Engineer: The target is a DUF6415 family natural product biosynthesis protein from Streptomyces bambusae: MCTQNDPHSAEELIERALVSYELMPSAEVIAGITDGLITQGRGLVPVVEGMRKEDRRIEGAVRDWERLVVGGPADHPLGNWSHCRGLARVVRTMLRATRGELPPYVPTAVSDLPMMSFSRWPTP

The starting binder is a nanobody, numbered sequentially along its chain: QVKLEESGGGLVQAGGSLRLSCAASGSTFSIGIMGWFRQAPGKEREFVADIGRSGRIAYYADSVKGRFTIYRDNYKNTVYLQMNSLKPEDTAVYYCNAYDRLLDTVYWGQGTQVTVSS

The two are predicted to dock like this:
Amino acid sequence: MCTQNDPHSAEELIERALVSYELMPSAEVIAGITDGLITQGRGLVPVVEGMRKEDRRIEGAVRDWERLVVGGPADHPLGNWSHCRGLARVVRTMLRATRGELPPYVPTAVSDLPMMSFSRWPTP
Amino acid sequence: QVKLEESGGGLVQAGGSLRLSCAASGSTFSIGIMGWFRQAPGKEREFVADIGRSGRIAYYADSVKGRFTIYRDNYKNTVYLQMNSLKPEDTAVYYCNAYDRLLDTVYWGQGTQVTVSS
Repeated sequence: MCTQNDPHSAEELIERALVSYELMPSAEVIAGITDGLITQGRGLVPVVEGMRKEDRRIEGAVRDWERLVVGGPADHPLGNWSHCRGLARVVRTMLRATRGELPPYVPTAVSDLPMMSFSRWPTP
Repeated sequence: QVKLEESGGGLVQAGGSLRLSCAASGSTFSIGIMGWFRQAPGKEREFVADIGRSGRIAYYADSVKGRFTIYRDNYKNTVYLQMNSLKPEDTAVYYCNAYDRLLDTVYWGQGTQVTVSS
């Protein structure tokens, strides 16, 4: 029985892209991860489309997805890595949305925040 | 804390082979990707290869693809780099790394010298 994921699942691509920035791989590897993330994101956008009105984080992720896909990377070597990592973050948000796994948002007013009991968002 | 210990470097003739090893010890529970970078004198550190926790997903720099193979033994918490068909341009200090997914932290080894003579 085949796994639910292809050899480079969304989770695997996200994990490799969002390791510490200093672990930037070669340009060819960056391009491969980027292509995979674009493929994964194309599959996720229709699934999360109905959620955008109900969660500003999902709306923001889809808008960022569109900007990243249309705009592409900045024209320099670190531009490709930064772009790949940006795609990974938006794909991660969309993936988590499809699974009901988004963490609670932090209120914009910081007046009476309870002690946070949920995991912090992974950082790059 | 995680500590990385590399071994297996040395002097080898062009066309020869070496196997590098990097053993991780300490709190290795949350280590995901392990891999290798290298740095030749006067050059920036460059990516060589890495491998995911499952041991099945590996990435290679084009300059080493087909000649180098990365693999890992999760029982020993050790990553290996089999280097075949070595060329003088492979001469460098090779650094092992391990990424801690929980702490978002990279551990680096002290490096092992590989010298490929013509």

Where do they meet?

Analyst: Mainly along two target helices and the loop between them. The binder's Asp50 forms a salt bridge with target Arg16, and its Ile33 and Tyr99 lie against target Val19. Binder Phe37, Asn97, Val106 and Trp108 surround target Leu23. All structures and changes in binding here are predictions, not measurements.

Engineer: What does the first step, Y59W/R101S/D104E, do?

Analyst: Tyr59 in CDR2 rests on target Arg16, Val29 and Ile33, while Arg101 and Asp104 in CDR3 only graze target Glu15 and Ser20, respectively. Predicted affinity increases, and this becomes the working design. Trp59 keeps the same partners, Ser101 stays marginal, Glu104 makes no lasting contact, and binder Arg53 gains a salt bridge to target Glu15. The larger ring may cover the nonpolar patch better, but the three effects cannot be separated.

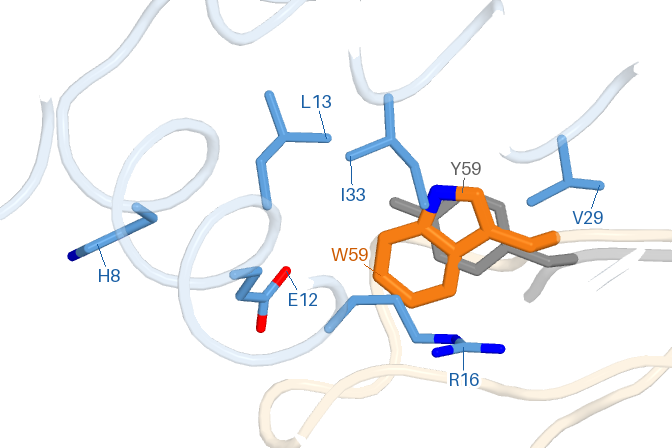
Y59W near target Arg16, Val29 and Ile33, with the old side chain gray, the new one orange and target residues blue. Here and below, any dashes link polar atoms that lie close in one sampled model; some don't hold up in repeat predictions, and the text doesn't count them.

Engineer: What about R53W, also in CDR2?

Analyst: Arg53 holds that salt bridge to target Glu15. The substitution is computed to be unfavorable, so Arg53 stays. Trp53 has a hydrogen bond involving backbone with target Glu12, which probably does not repay the lost charge pairing on this acidic stretch of helix.

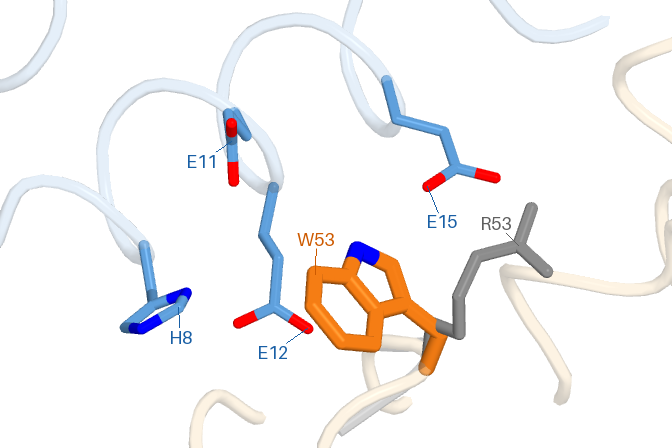
R53W near target Glu12 and Glu15.

Engineer: And D50N/Y99R?

Analyst: Asp50 in CDR2 pairs with target Arg16, and Tyr99 in CDR3 lies against target Val19, Ser20 and Leu23. Predicted affinity falls sharply, and both are discarded. No reliable binding arrangement emerges. Asparagine cannot form the salt bridge, and arginine puts a charge on a largely nonpolar patch, so either could be responsible.

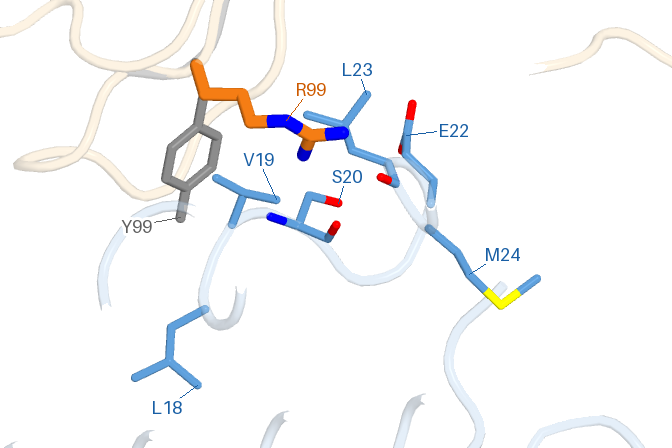
Y99R overlaid on the earlier design's pose, near target Val19, Ser20 and Leu23.

Engineer: How does Y99R fare in the pair I33L/Y99R?

Analyst: The binder's Ile33, in CDR1, touches target Glu15, Arg16 and Val19, and Tyr99 sits as before. The calculation strongly disfavors the pair, and the working design stands. Again the binder cannot be placed with confidence. Asp50 is intact here, so suspicion turns to Arg99, although leucine's different branching could also spoil the fit.

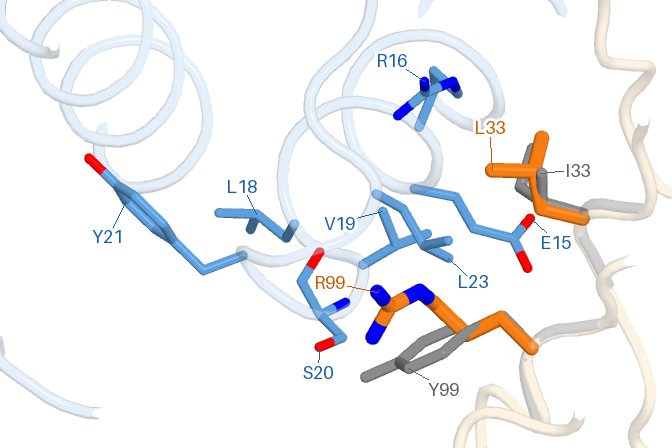
I33L/Y99R overlaid on the earlier design's pose, near target Arg16, Val19 and Leu23.

Engineer: What happens with G52L/S101I?

Analyst: Gly52 in CDR2 only brushes target Glu12, as Ser101 does target Glu15. The predicted effect is positive, and both substitutions carry forward. Leu52 lies against both glutamates, while Ile101 remains peripheral. Binder Ile33 loses its contact with Glu15, Arg53 its salt bridge, and Ser54 a hydrogen bond to Glu12. Leucine packing along the glutamates' carbon stems may outweigh those losses, though Ile101 could contribute.

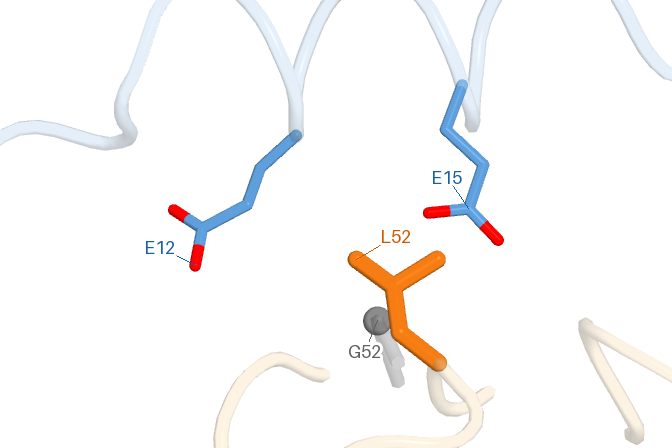
G52L beside target Glu12 and Glu15.

Engineer: What if two positions revert, with L52G/W59Y?

Analyst: Leu52 covers those glutamates, and Trp59 now touches target His8, Arg16 and Val29. Predicted affinity decreases, so leucine and tryptophan remain. Gly52 hardly reaches Glu15, and Tyr59 meets target Arg16, Val29 and Ile33 but not His8. The binder's Ile33 regains Glu15, apparently without compensating. This suggests that at least one of the larger side chains helps.

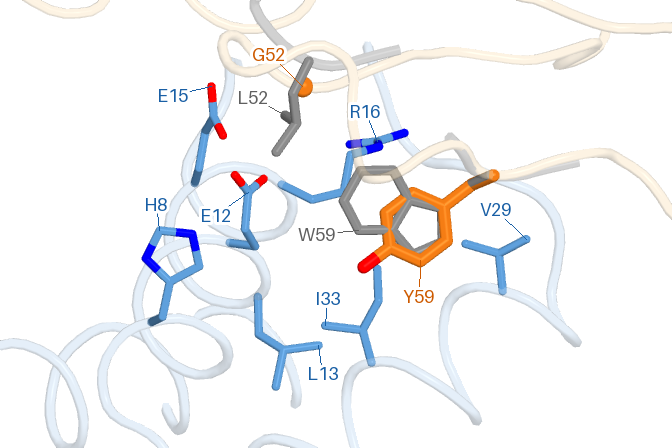
L52G/W59Y near target His8, Glu12, Glu15 and Arg16.

Engineer: And L102E, in CDR3?

Analyst: Leu102 has no consistent partner on the target. Predicted affinity is essentially unchanged, and the working design keeps leucine. Glu102 finds no partner either, so the position probably lies too far from the interface for its charge to matter.

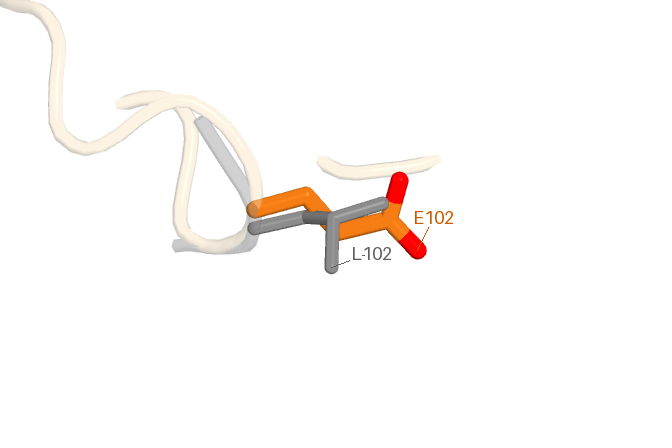
L102E, with no target residue close enough to be drawn.

Engineer: What does L52G/W59Y/T105E give?

Analyst: Leu52 and Trp59 start from the contacts just described, and Thr105 in CDR3 has no stable ones. The combination is disfavored by the calculation and is set aside. Neither Gly52 nor Glu105 engages the target, Tyr59 again lacks His8, and binder Ile33 recovers target Glu15. The two reversions are probably enough to explain this, with no sign of rescue by Glu105.

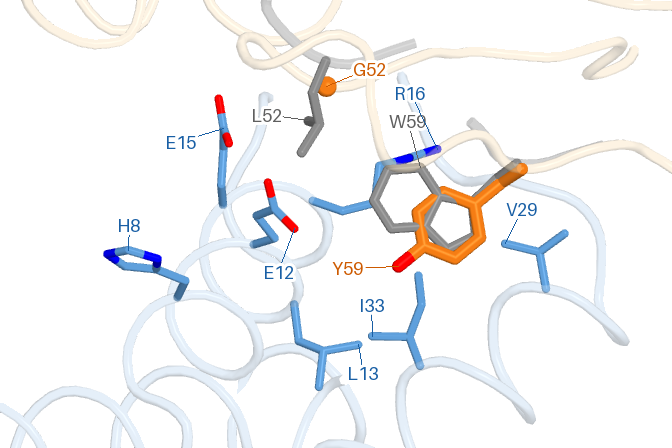
L52G/W59Y from this step, near target His8, Glu12, Arg16 and Val29.

Engineer: How about V106N?

Analyst: Val106 in CDR3 sits against target Glu22 and Leu23. Predicted affinity decreases greatly, so valine stays. The calculation yields no dependable pose. A polar amide is presumably a poor neighbor for Leu23, since burying it costs hydrogen bonds to water.

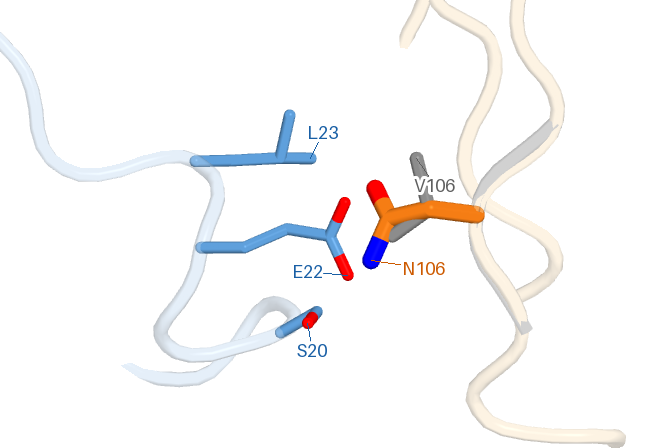
V106N overlaid on the earlier design's pose, near target Glu22 and Leu23.

Engineer: And V106F at the same position?

Analyst: This replaces the same valine contacts with Glu22 and Leu23. It is computed to be strongly unfavorable and is dropped too. Once more there is no convincing placement. Phenylalanine is nonpolar but much larger, so the two results suggest a tight space that needs both low polarity and compact shape.

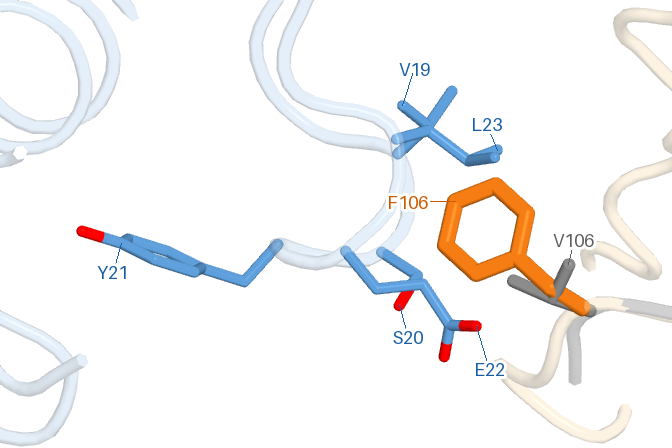
V106F overlaid on the earlier design's pose, near target Ser20, Glu22 and Leu23.

Engineer: What does L52F do?

Analyst: Leu52 rests on target Glu12 and Glu15. The predicted effect is strongly negative, and leucine is retained. Phe52 contacts Glu15 and Arg16 instead, while binder Ile33 loses target Arg16 and binder Ile57 loses target His8. The rigid ring seems to crowd the site and disturb its neighbors.

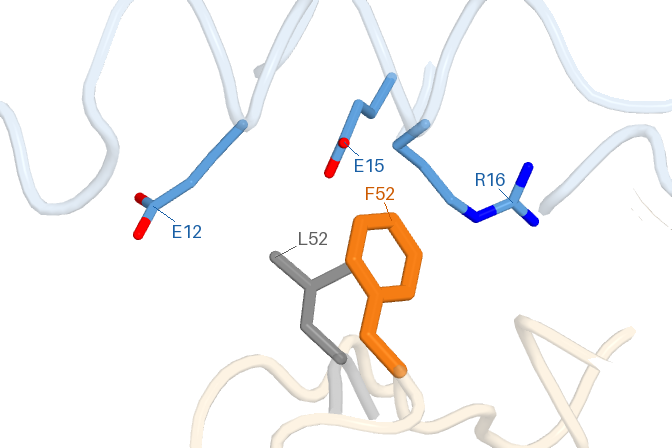
L52F near target Glu12, Glu15 and Arg16.

Engineer: What about N97S?

Analyst: Asn97, at the start of CDR3, touches target Leu23. The calculation finds it roughly neutral, and Asn97 remains. The shorter serine only skims Leu23, so this particular contact appears to contribute little.

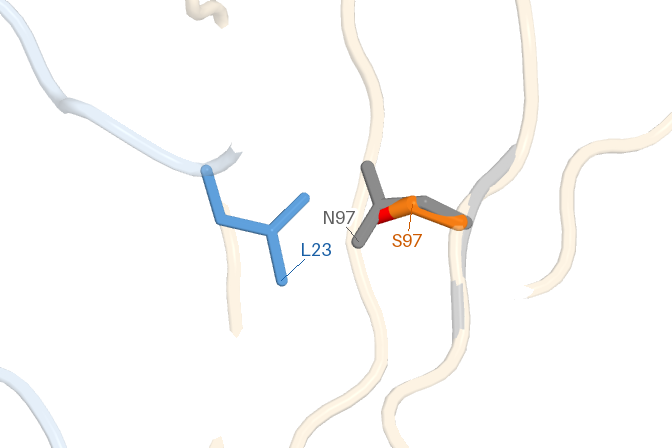
N97S beside target Leu23.

Engineer: And I57A, in CDR2?

Analyst: Ile57 lies against target His8 and Glu12. Predicted affinity rises, and Ala57 joins the working design. Alanine keeps Glu12 and gives up His8, while binder Trp59 gains contact with Glu12. Trimming the side chain may let the neighboring tryptophan settle closer to the helix.

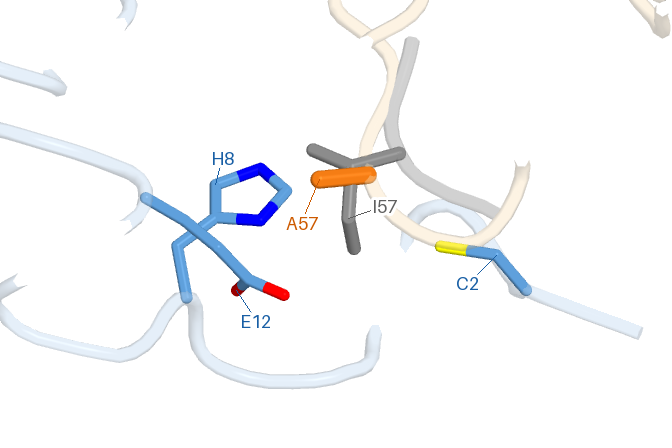
I57A near target Cys2, His8 and Glu12.

Engineer: What comes of L52E/Y99R?

Analyst: Leu52 contacts target Glu12 and Glu15, and Tyr99 contacts target Val19 and Ser20. Predicted affinity falls steeply, and neither is adopted. The binder is modelled in a different pose, with Glu52 against target Arg67, Val70 and Gly71. Arg99 forms a salt bridge with target Asp64, touches Trp121, and hydrogen-bonds to the backbone of Arg120, close to that residue's like charge. At the original site, Glu52 would face two acids and Arg99 would replace aromatic packing, either of which could drive the move.

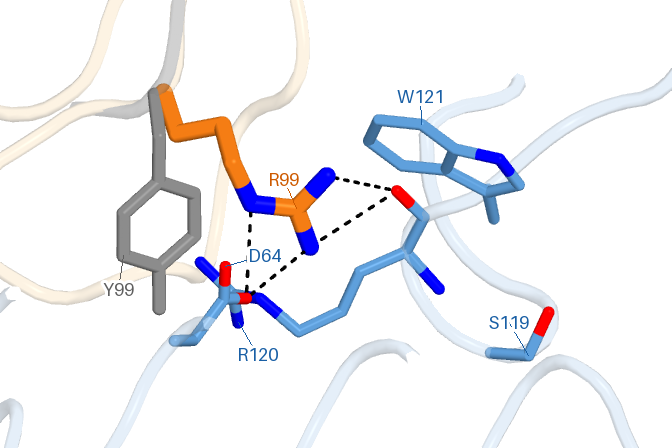
Y99R near target Asp64, Arg120 and Trp121, with the earlier binder overlaid on the variant's pose.

Engineer: And D50S/G55Y/Y99R?

Analyst: Asp50 pairs with target Arg16, Gly55 in CDR2 has no regular contact, and Tyr99 covers target Val19 and Ser20. The set is strongly disfavored by the calculation, leaving the working design as it is. No trustworthy pose results. Losing the salt bridge and the aromatic contact is a plausible cause, though the effect of Tyr55 cannot be separated out.

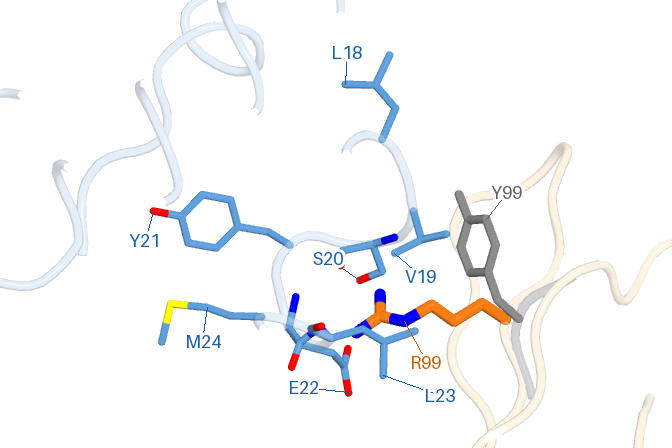
Y99R overlaid on the earlier design's pose, near target Val19, Ser20 and Glu22.

Engineer: Which design is best overall?

Analyst: The one carrying G52L/I57A/Y59W/R101I/D104E: QVKLEESGGGLVQAGGSLRLSCAASGSTFSIGIMGWFRQAPGKEREFVADILRSGRAAWYADSVKGRFTIYRDNYKNTVYLQMNSLKPEDTAVYYCNAYDILLETVYWGQGTQVTVSS

Its predicted affinity is far higher than at the start, and its interface is modelled with confidence.

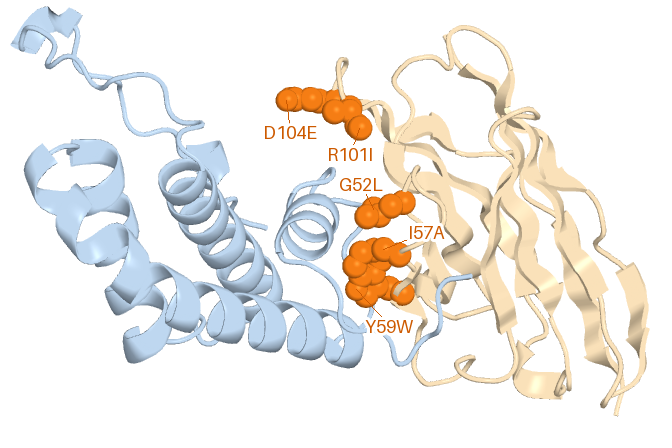
The whole final complex, with the target pale blue, the binder pale orange and side chains that differ from the start as orange spheres.

Engineer: So what does this target want from a binder?

Analyst: The predictions favor close, well-sized packing around one retained charge pair, binder Asp50 with target Arg16. In CDR2 they favor leucine at 52 against target Glu12 and Glu15, and a small residue at 57. Tryptophan at 59 spans target His8, Glu12, Arg16, Val29 and Ile33, with a hydrogen bond to His8, though its benefit is never isolated.

At the target's loop, the favored design keeps binder Ile33 and Tyr99 on Val19, with Phe37, Trp108 and a compact, nonpolar Val106 around Leu23. Binder positions 97 and 102 look tolerant, on one substitution each.

The predictions argue against phenylalanine at 52, tryptophan at 53, and asparagine or phenylalanine at 106. Every combination that removes Asp50 or puts arginine at 99 is also strongly disfavored, so both are best avoided, although neither change appears alone.